Researcher: The site on our target, a YlxR domain-containing protein from Micrococcaceae, is crowded with arginines. Each has a positively charged tip on a long, partly greasy stem, and a binder has to accommodate both while competing with water.

The target sequence is: MSSQHQPQRTCIGCRESTDQDQLLRWVVEGTGSWAVPDPSRCKSGRGAWLHPTPVCAARAVKRRAFRRAFRAPVDDSQVKSALAALGVPPPGGSTDSTVKRESGSEI

The starting design, an 88-residue helical minibinder, is: SLKLIYKIFRRRMKYDKDFVKRELEELLKEEEEEEPIITEEELMQDVANSIINDFYDEYEDLISGEEYNEIYSDYWELAKEAYKEVMQ

The two are predicted to dock like this:
Amino acid sequence: MSSQHQPQRTCIGCRESTDQDQLLRWVVEGTGSWAVPDPSRCKSGRGAWLHPTPVCAARAVKRRAFRRAFRAPVDDSQVKSALAALGVPPPGGSTDSTVKRESGSEI
Amino acid sequence: SLKLIYKIFRRRMKYDKDFVKRELEELLKEEEEEEPIITEEELMQDVANSIINDFYDEYEDLISGEEYNEIYSDYWELAKEAYKEVMQ
């Protein structure tokens, strides 16, 4: 029988706590101090957890949530494009563009 | 035993009120230099979440959702106390 414990994490964008498998892990890449995605959860260092949606990414960037999650200055300028590169739909892509939808359901 | 592990972790990492005060002071100073875009409550939540993520990273296989909520509540109360002292 597999473990019934699911790691709980808080999304740094919307501040909802949920199972870890609902969120995308981000770490700091040491050479450039960049926030980079860690979809395989294999990278070392302190992690920040975010719904892989444009809405949560935009909230986190606007509110400087990566800085607070990492307890250090970090370059979050590539977060939105990194999500797009992973196949997360941009606003107005494969989902309804209205804010009410909260694209998190596309995981 | 999770409570014992949690207390050992907290002591080892020195995640005490003084740590939270210093973090809040630094973050508040940064907000002063730019337009405020988060609330007092959100700031305290972010500090608490940062600490519990460290704990969770170390012990994630042992933590249920109920245990997570219990530990979160502890850090939330600590952050509230620290914030009051910073804002004196």

Modeller: All structures and outcomes here are computed predictions, not measurements. At the start, binder helix 1 faces target Arg64, Arg67 and Arg71, helix 2 reaches target Arg9, Arg15, Arg46 and Arg68, and helix 3 meets target Gln8 and Thr10. Each round makes substitutions in the incumbent, the best binder design so far, and is judged against it.

Researcher: Suppose p.Ser50Asp + p.Asn53Gln is introduced. What happens to binding?

Modeller: It probably weakens greatly, so the starting design stays. In helix 2, binder Ser50 hydrogen-bonds to target Arg71, and binder Asn53 to target Arg9. The variant cannot be placed reliably, which leaves no new contacts to explain the loss.

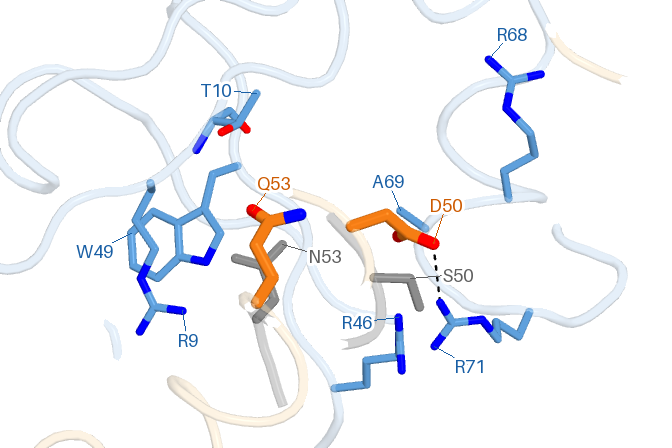
Close-up of p.Ser50Asp + p.Asn53Gln with target Arg9, Arg46 and Arg71, with old side chains gray, new ones orange and target residues blue. These views use one predicted model apiece and draw its polar contacts as dashes; a bond that most other predictions lack is treated as absent in the text.

Researcher: In which direction does p.Pro36Leu + p.Tyr72Arg shift affinity?

Modeller: Upward, by prediction, and both are carried forward. Binder loop position 36 has no lasting contact before or after. In helix 3, Tyr72 has none either, whereas Arg72 lies against target Gln8 and hydrogen-bonds to its backbone and to target Thr10. A long hydrogen-bond donor plausibly suits this uncharged strand segment, though its effect is not isolated.

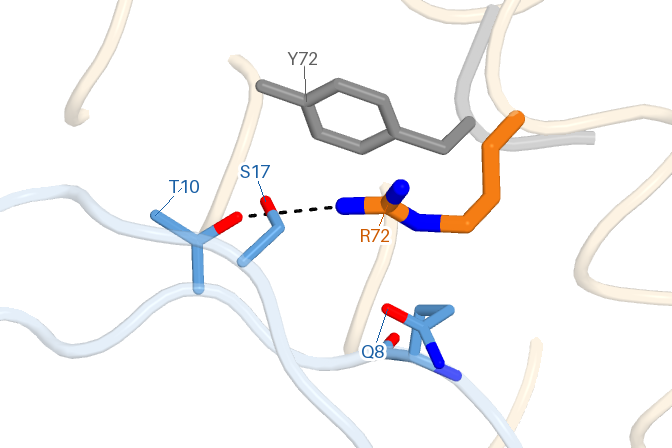
Close-up of p.Tyr72Arg with target Gln8, Thr10 and Ser17, the old binder overlaid on the new pose.

Researcher: Does p.Phe19Glu + p.Glu34Asp + p.Ser50Ala + p.Tyr56Met bring stronger binding than the incumbent's?

Modeller: Yes, stronger binding is predicted, and this becomes the incumbent. Binder Glu19 rests on target Arg71 as the phenylalanine does, but adds a salt bridge. Binder Ala50 gives up serine's hydrogen bonds and nestles against target Ala69 and Arg71. Binder Asp34 and Met56 make lighter contact than their predecessors. The pose moves, and binder Glu23 also pairs with target Arg71. Better charge matching there may explain the gain, but no single substitution can be credited.

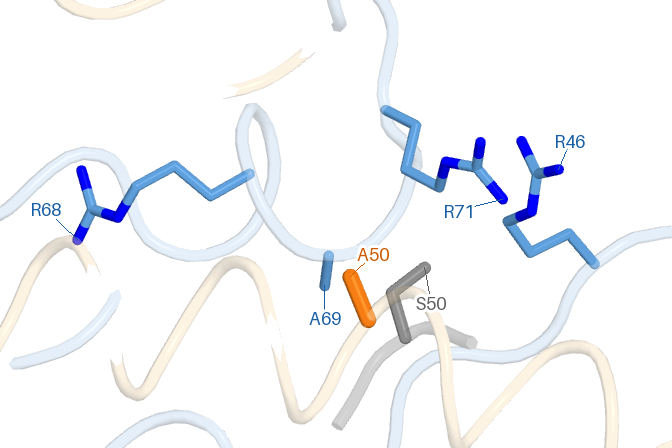
Close-up of p.Ser50Ala with target Arg46, Arg68, Ala69 and Arg71.

Researcher: Suppose p.Glu42Thr + p.Asn49Asp goes in. What happens?

Modeller: Binding likely improves, and both join the incumbent. Binder Thr42 still touches target Arg15 but lacks glutamate's salt bridge, while binder Gln45 gains a hydrogen bond to that arginine. Binder position 49 eases away from target Thr10, against which binder Arg72 now settles. These exchanges do not clearly explain the gain.

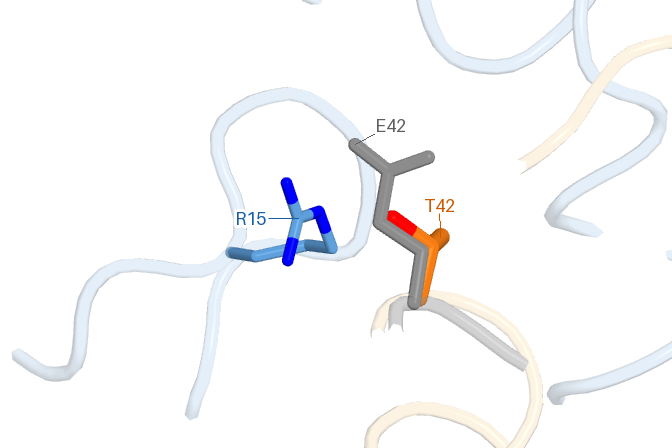
Close-up of p.Glu42Thr with target Arg15.

Researcher: Which way does p.Gly65Pro + p.Tyr68Trp move affinity?

Modeller: Sharply downward, by prediction, so neither is kept. Binder Pro65 meets target His5 and Gln6 more closely than glycine does. Binder Tyr68, however, hydrogen-bonds to target Thr10, whereas Trp68 turns to target Pro7 and Gln8 in an altered pose. The bulkier ring, lacking a hydroxyl, may fit this strand poorly.

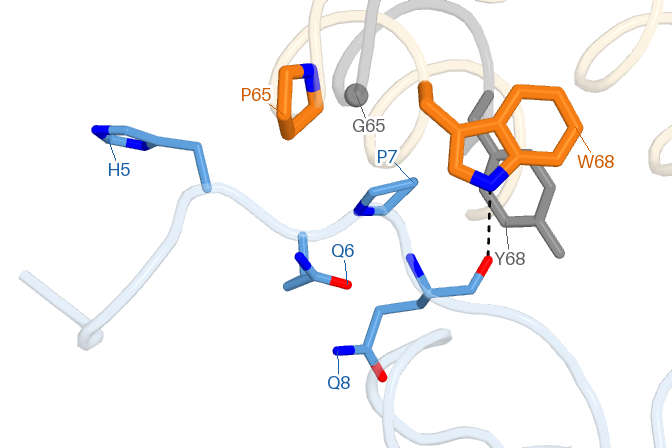
Close-up of p.Gly65Pro + p.Tyr68Trp with target His5, Gln6, Pro7 and Gln8, the old binder overlaid on the new pose.

Researcher: Does p.Glu60Tyr + p.Arg72Lys strengthen binding?

Modeller: No, predicted binding is far weaker. Binder Tyr60 stays against target Pro7 but forfeits glutamate's salt bridge to target Arg9. Binder Lys72 hydrogen-bonds to target Thr10 and Ser17, without arginine's bond to the target Arg15 backbone. Either loss could matter, since tyrosine lacks the charge and lysine lacks arginine's broad fan of donors.

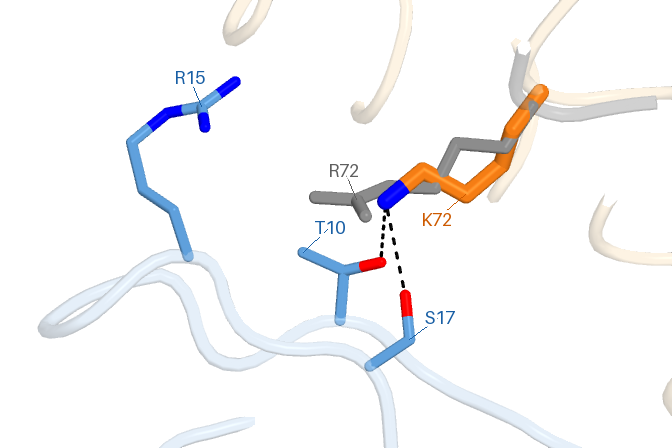
Close-up of p.Arg72Lys with target Thr10, Arg15 and Ser17.

Researcher: What happens if the incumbent takes p.Glu26Asp + p.Ile51Glu?

Modeller: Binding probably weakens a great deal. Binder Glu51 forms a salt bridge with target Arg71, which isoleucine only grazes, but the pose changes and binder Glu19 loses its own. The shorter binder Asp26 also loses the bridge to target Arg67. The new acid may merely displace an existing partner.

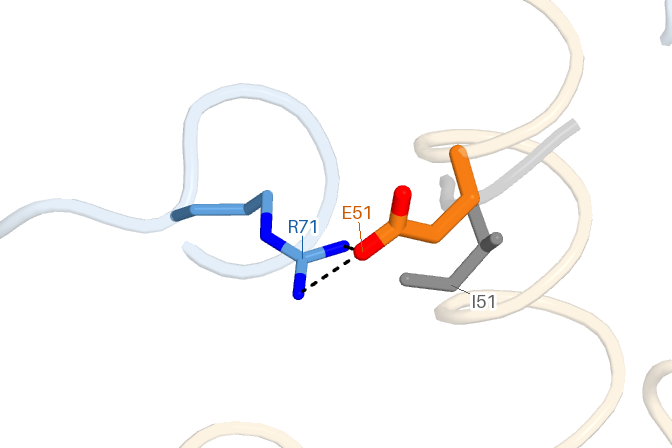
Close-up of p.Ile51Glu with target Arg71.

Researcher: Where does p.Glu26Asp + p.Glu30Tyr take affinity?

Modeller: Far lower, in the prediction. Both binder glutamates form salt bridges with target Arg67, and neither replacement holds any stable contact. This suggests that helix 1 needs both negative charge and reach here.

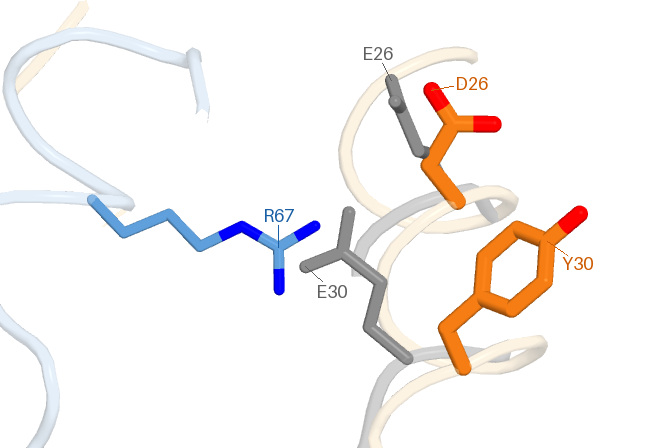
Close-up of p.Glu26Asp + p.Glu30Tyr with target Arg67.

Researcher: Does p.Asp16Ser + p.Thr42Glu + p.Asp49Asn + p.Tyr68Phe outdo the incumbent?

Modeller: No, modelled binding falls steeply. Binder position 16 stays out of contact. Binder Glu42 regains its bridge to target Arg15, and binder Asn49 hydrogen-bonds to the target Thr10 backbone. Binder Phe68 loses tyrosine's bonds to that threonine and lies on target Pro7. The missing hydroxyl is a plausible cause, but this round also reverses an earlier favorable pair.

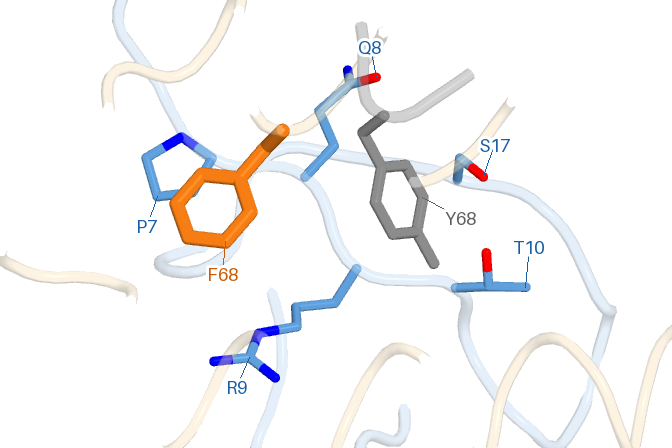
Close-up of p.Tyr68Phe with target Pro7, Gln8, Arg9, Thr10 and Ser17.

Researcher: Suppose the binder receives p.Leu27Lys + p.Asp57Tyr + p.Glu60Gln + p.Arg72Leu. What follows?

Modeller: Probably much weaker binding. Binder positions 57 and 60 lose their salt bridges to target Arg9, although Gln60 hydrogen-bonds to it. Binder Lys27 abandons leucine's contact with target Arg67 and Arg68, perhaps through repulsion, and binder Leu72 cannot supply arginine's hydrogen bonds. The pose moves too, so blame cannot be apportioned.

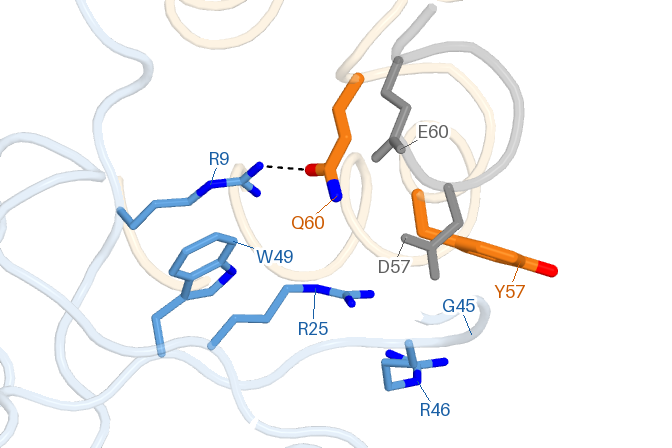
Close-up of p.Asp57Tyr + p.Glu60Gln with target Arg9, Gly45 and Arg46, the old binder overlaid on the new pose.

Researcher: How does p.Glu23Tyr + p.Thr42Ala + p.Gln45Tyr + p.Gly65Leu shift affinity?

Modeller: It likely drops a long way. Binder Tyr23 touches target Arg68 and Arg71 but loses the salt bridge to the latter. At target Arg15, binder Tyr45 trades a hydrogen bond for packing, and binder Ala42 hardly reaches. Binder Leu65 adds contact along target His5 to Pro7 in a displaced pose. The extra packing apparently fails to repay the lost polar bonds.

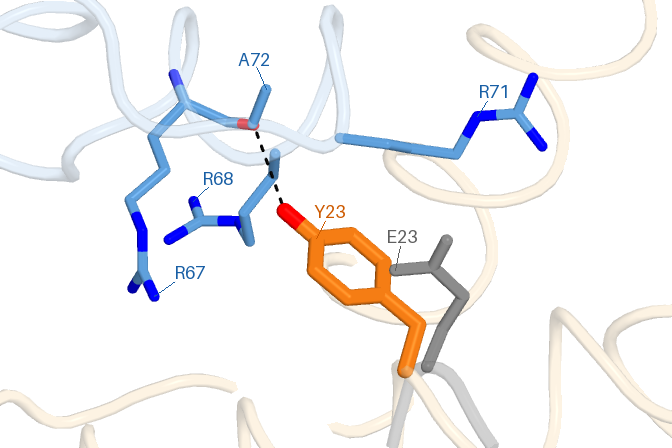
Close-up of p.Glu23Tyr with target Arg67, Arg68 and Arg71.

Researcher: Is binding stronger with p.Glu26Thr + p.Glu31Asn + p.Gln45Gly + p.Asp54Pro?

Modeller: No, it is expected to be far weaker. Binder Asp54 bridges target Arg46 and Arg71, whereas proline only brushes the former. Binder Thr26 releases target Arg67, binder Gly45 loses the hydrogen bond to target Arg15, and binder position 31 remains disengaged. Proline and glycine may also destabilize helix 2.

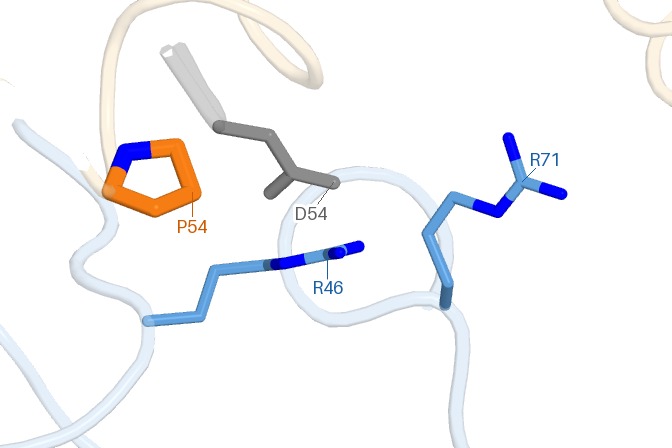
Close-up of p.Asp54Pro with target Arg46 and Arg71.

Researcher: What would p.Asp49Ser + p.Ala50Tyr do to binding?

Modeller: It would probably weaken it severely. In the incumbent, Asp49 skims target Thr10 and Ala50 sits against target Ala69 and Arg71. Tyrosine may be too large for that space, but the variant has no dependable pose to confirm this.

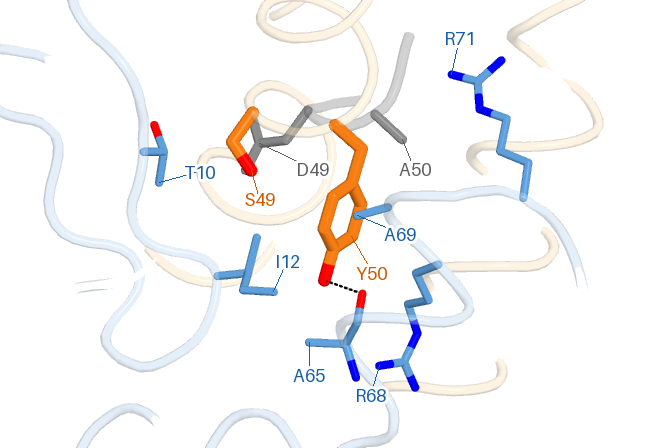
Close-up of p.Asp49Ser + p.Ala50Tyr with target Thr10, Arg68, Ala69 and Arg71.

Researcher: Which direction does affinity take with p.Glu19Asp + p.Asp34Asn + p.Leu43Phe + p.Asp49Asn?

Modeller: Steeply downward, by prediction. In the current incumbent, Glu19 and Asp34 form salt bridges with target Arg71 and Arg64 respectively, while binder Leu43 and Asp49 make only glancing contact. Shortening one acid and neutralizing the other could break those bridges, but the variant's placement is too uncertain to tell.

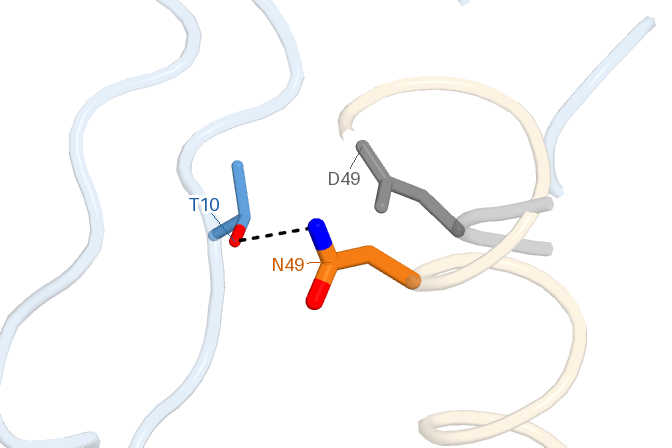
Close-up of p.Asp49Asn with target Thr10.

Researcher: Does p.Arg12Glu + p.Glu23Ser + p.Glu25Leu + p.Leu27Ile tighten binding?

Modeller: No, computed binding is much weaker. Binder positions 12 and 25 stay clear of the target. Binder Ser23 loses the salt bridge to target Arg71, and binder Ile27 keeps leucine's contact with target Arg68 but not Arg67. Both charge and side-chain shape may count on this face.

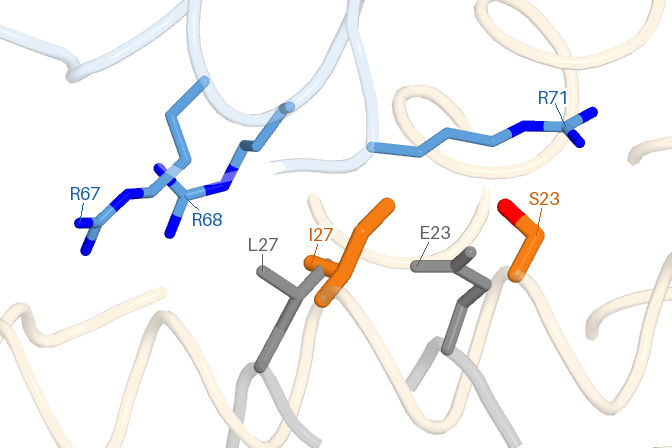
Close-up of p.Glu23Ser + p.Leu27Ile with target Arg67, Arg68 and Arg71.

Researcher: Suppose p.Glu26Arg + p.Asn53His is introduced. How does binding respond?

Modeller: It probably weakens greatly. Binder Arg26 loses the bridge to target Arg67 and brings positive charge to a positive patch. Binder His53 keeps the hydrogen bond to the target Gly47 backbone and leans on target Arg46, but lacks asparagine's bond to target Arg9. Either change could be responsible.

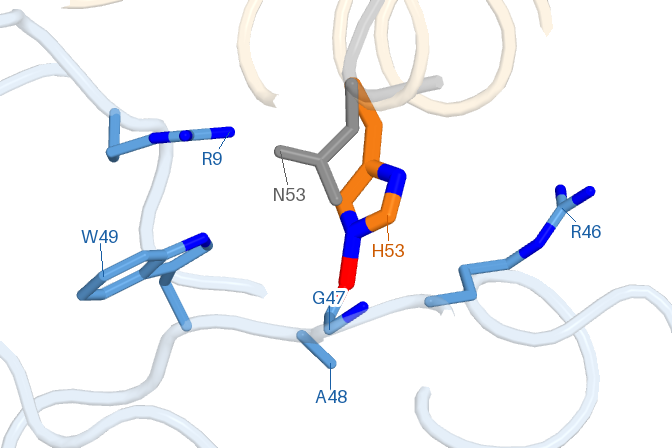
Close-up of p.Asn53His with target Arg9, Arg46 and Gly47.

Researcher: Which way does p.Asp49Asn + p.Gly65Asp send affinity?

Modeller: Likely far down. Binder Asp49 and Gly65 only graze the target, the glycine near target His5 and Gln8, and no trustworthy pose emerges for the variant. Contacts do not explain this result. Proline, leucine and aspartate at binder position 65 all accompany large losses, hinting that glycine matters, but none comes alone.

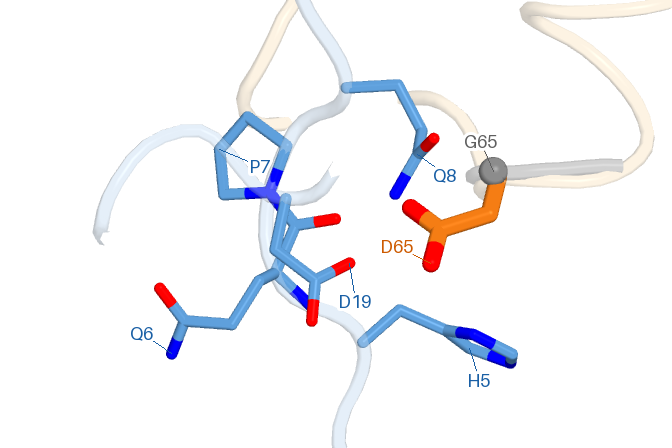
Close-up of p.Gly65Asp with target His5, Gln6, Pro7 and Gln8, the variant overlaid on the earlier design's pose.

Researcher: Does p.Ile38Val + p.Met56Phe give stronger binding than the incumbent?

Modeller: No, predicted binding is far weaker. Binder Ile38 lies against target Arg63 and Arg68, and binder Met56 against target Arg9. Neither replacement maintains contact, and the binder repositions. Valine may be too short, and a rigid ring may follow an arginine stem less well than flexible methionine.

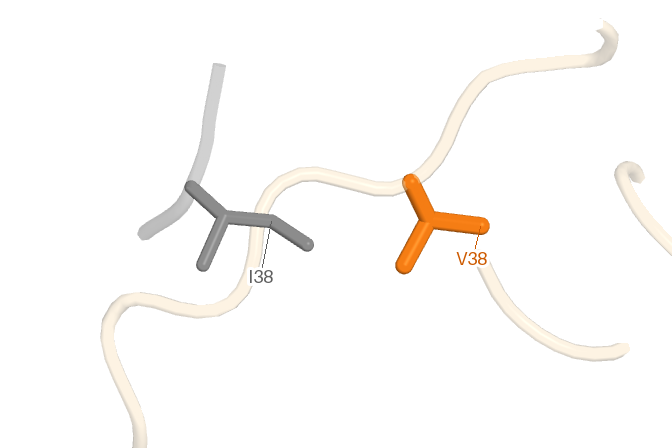
Close-up of p.Ile38Val, the old binder overlaid on the new pose, with no target residue near enough to draw.

Researcher: What happens to binding with p.Glu30Leu + p.Ile37Asp?

Modeller: It probably weakens sharply. Binder Leu30 exchanges a salt bridge with target Arg67 for packing against target Arg67, Ala72 and Pro73. Binder position 37 has no lasting contact either way. Binder Glu19 and Glu26 also lose their bridges, suggesting a wider disturbance of charge pairing along helix 1.

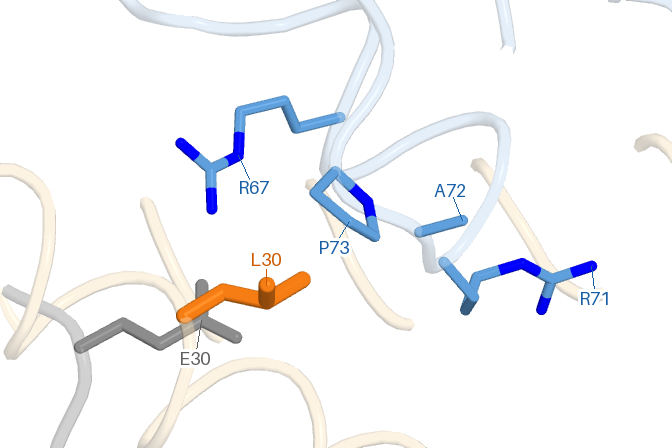
Close-up of p.Glu30Leu with target Arg67, Arg71, Ala72 and Pro73.

Researcher: Which design is best overall?

Modeller: The incumbent from the fourth round, carrying p.Phe19Glu + p.Glu34Asp + p.Pro36Leu + p.Glu42Thr + p.Asn49Asp + p.Ser50Ala + p.Tyr56Met + p.Tyr72Arg. It is predicted to be far better than the start, with a confidently modelled interface.

Its sequence is: SLKLIYKIFRRRMKYDKDEVKRELEELLKEEEEDELIITEETLMQDVADAIINDFMDEYEDLISGEEYNEIRSDYWELAKEAYKEVMQ

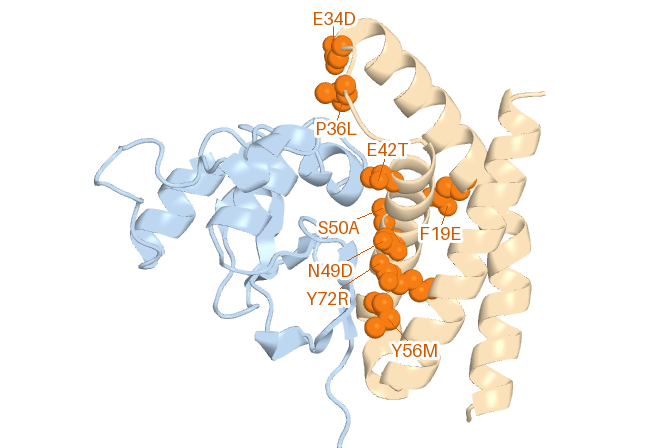
The whole final complex, with the target pale blue, the binder pale orange and side chains that differ from the start as orange spheres.

Researcher: What does this target want from a binder?

Modeller: The predictions favor acids placed to reach particular arginines. Binder Glu19 and Glu23 pair with target Arg71, binder Glu26 and Glu30 with target Arg67, and binder Asp34 with target Arg64. On helix 2, binder Asp46 meets target Arg68, binder Asp54 spans target Arg46 and Arg71, and binder Asp57 and Glu60 share target Arg9.

Between the charges, they favor nonpolar binder Leu27, Ile38 and Met56 against the arginines, and a small alanine at binder position 50. Hydrogen bonds complete the interface, from binder Gln45 to target Arg15, binder Asn53 to target Arg9 and Gly47, and binder Tyr68 and Arg72 to target Thr10.

They disfavor shortening or neutralizing the helix 1 glutamates that pair with arginines, trading polar bonds for bulk, crowding binder positions 50 and 65, and putting helix breakers in helix 2. Because every round combines substitutions, each preference for a single position remains an inference.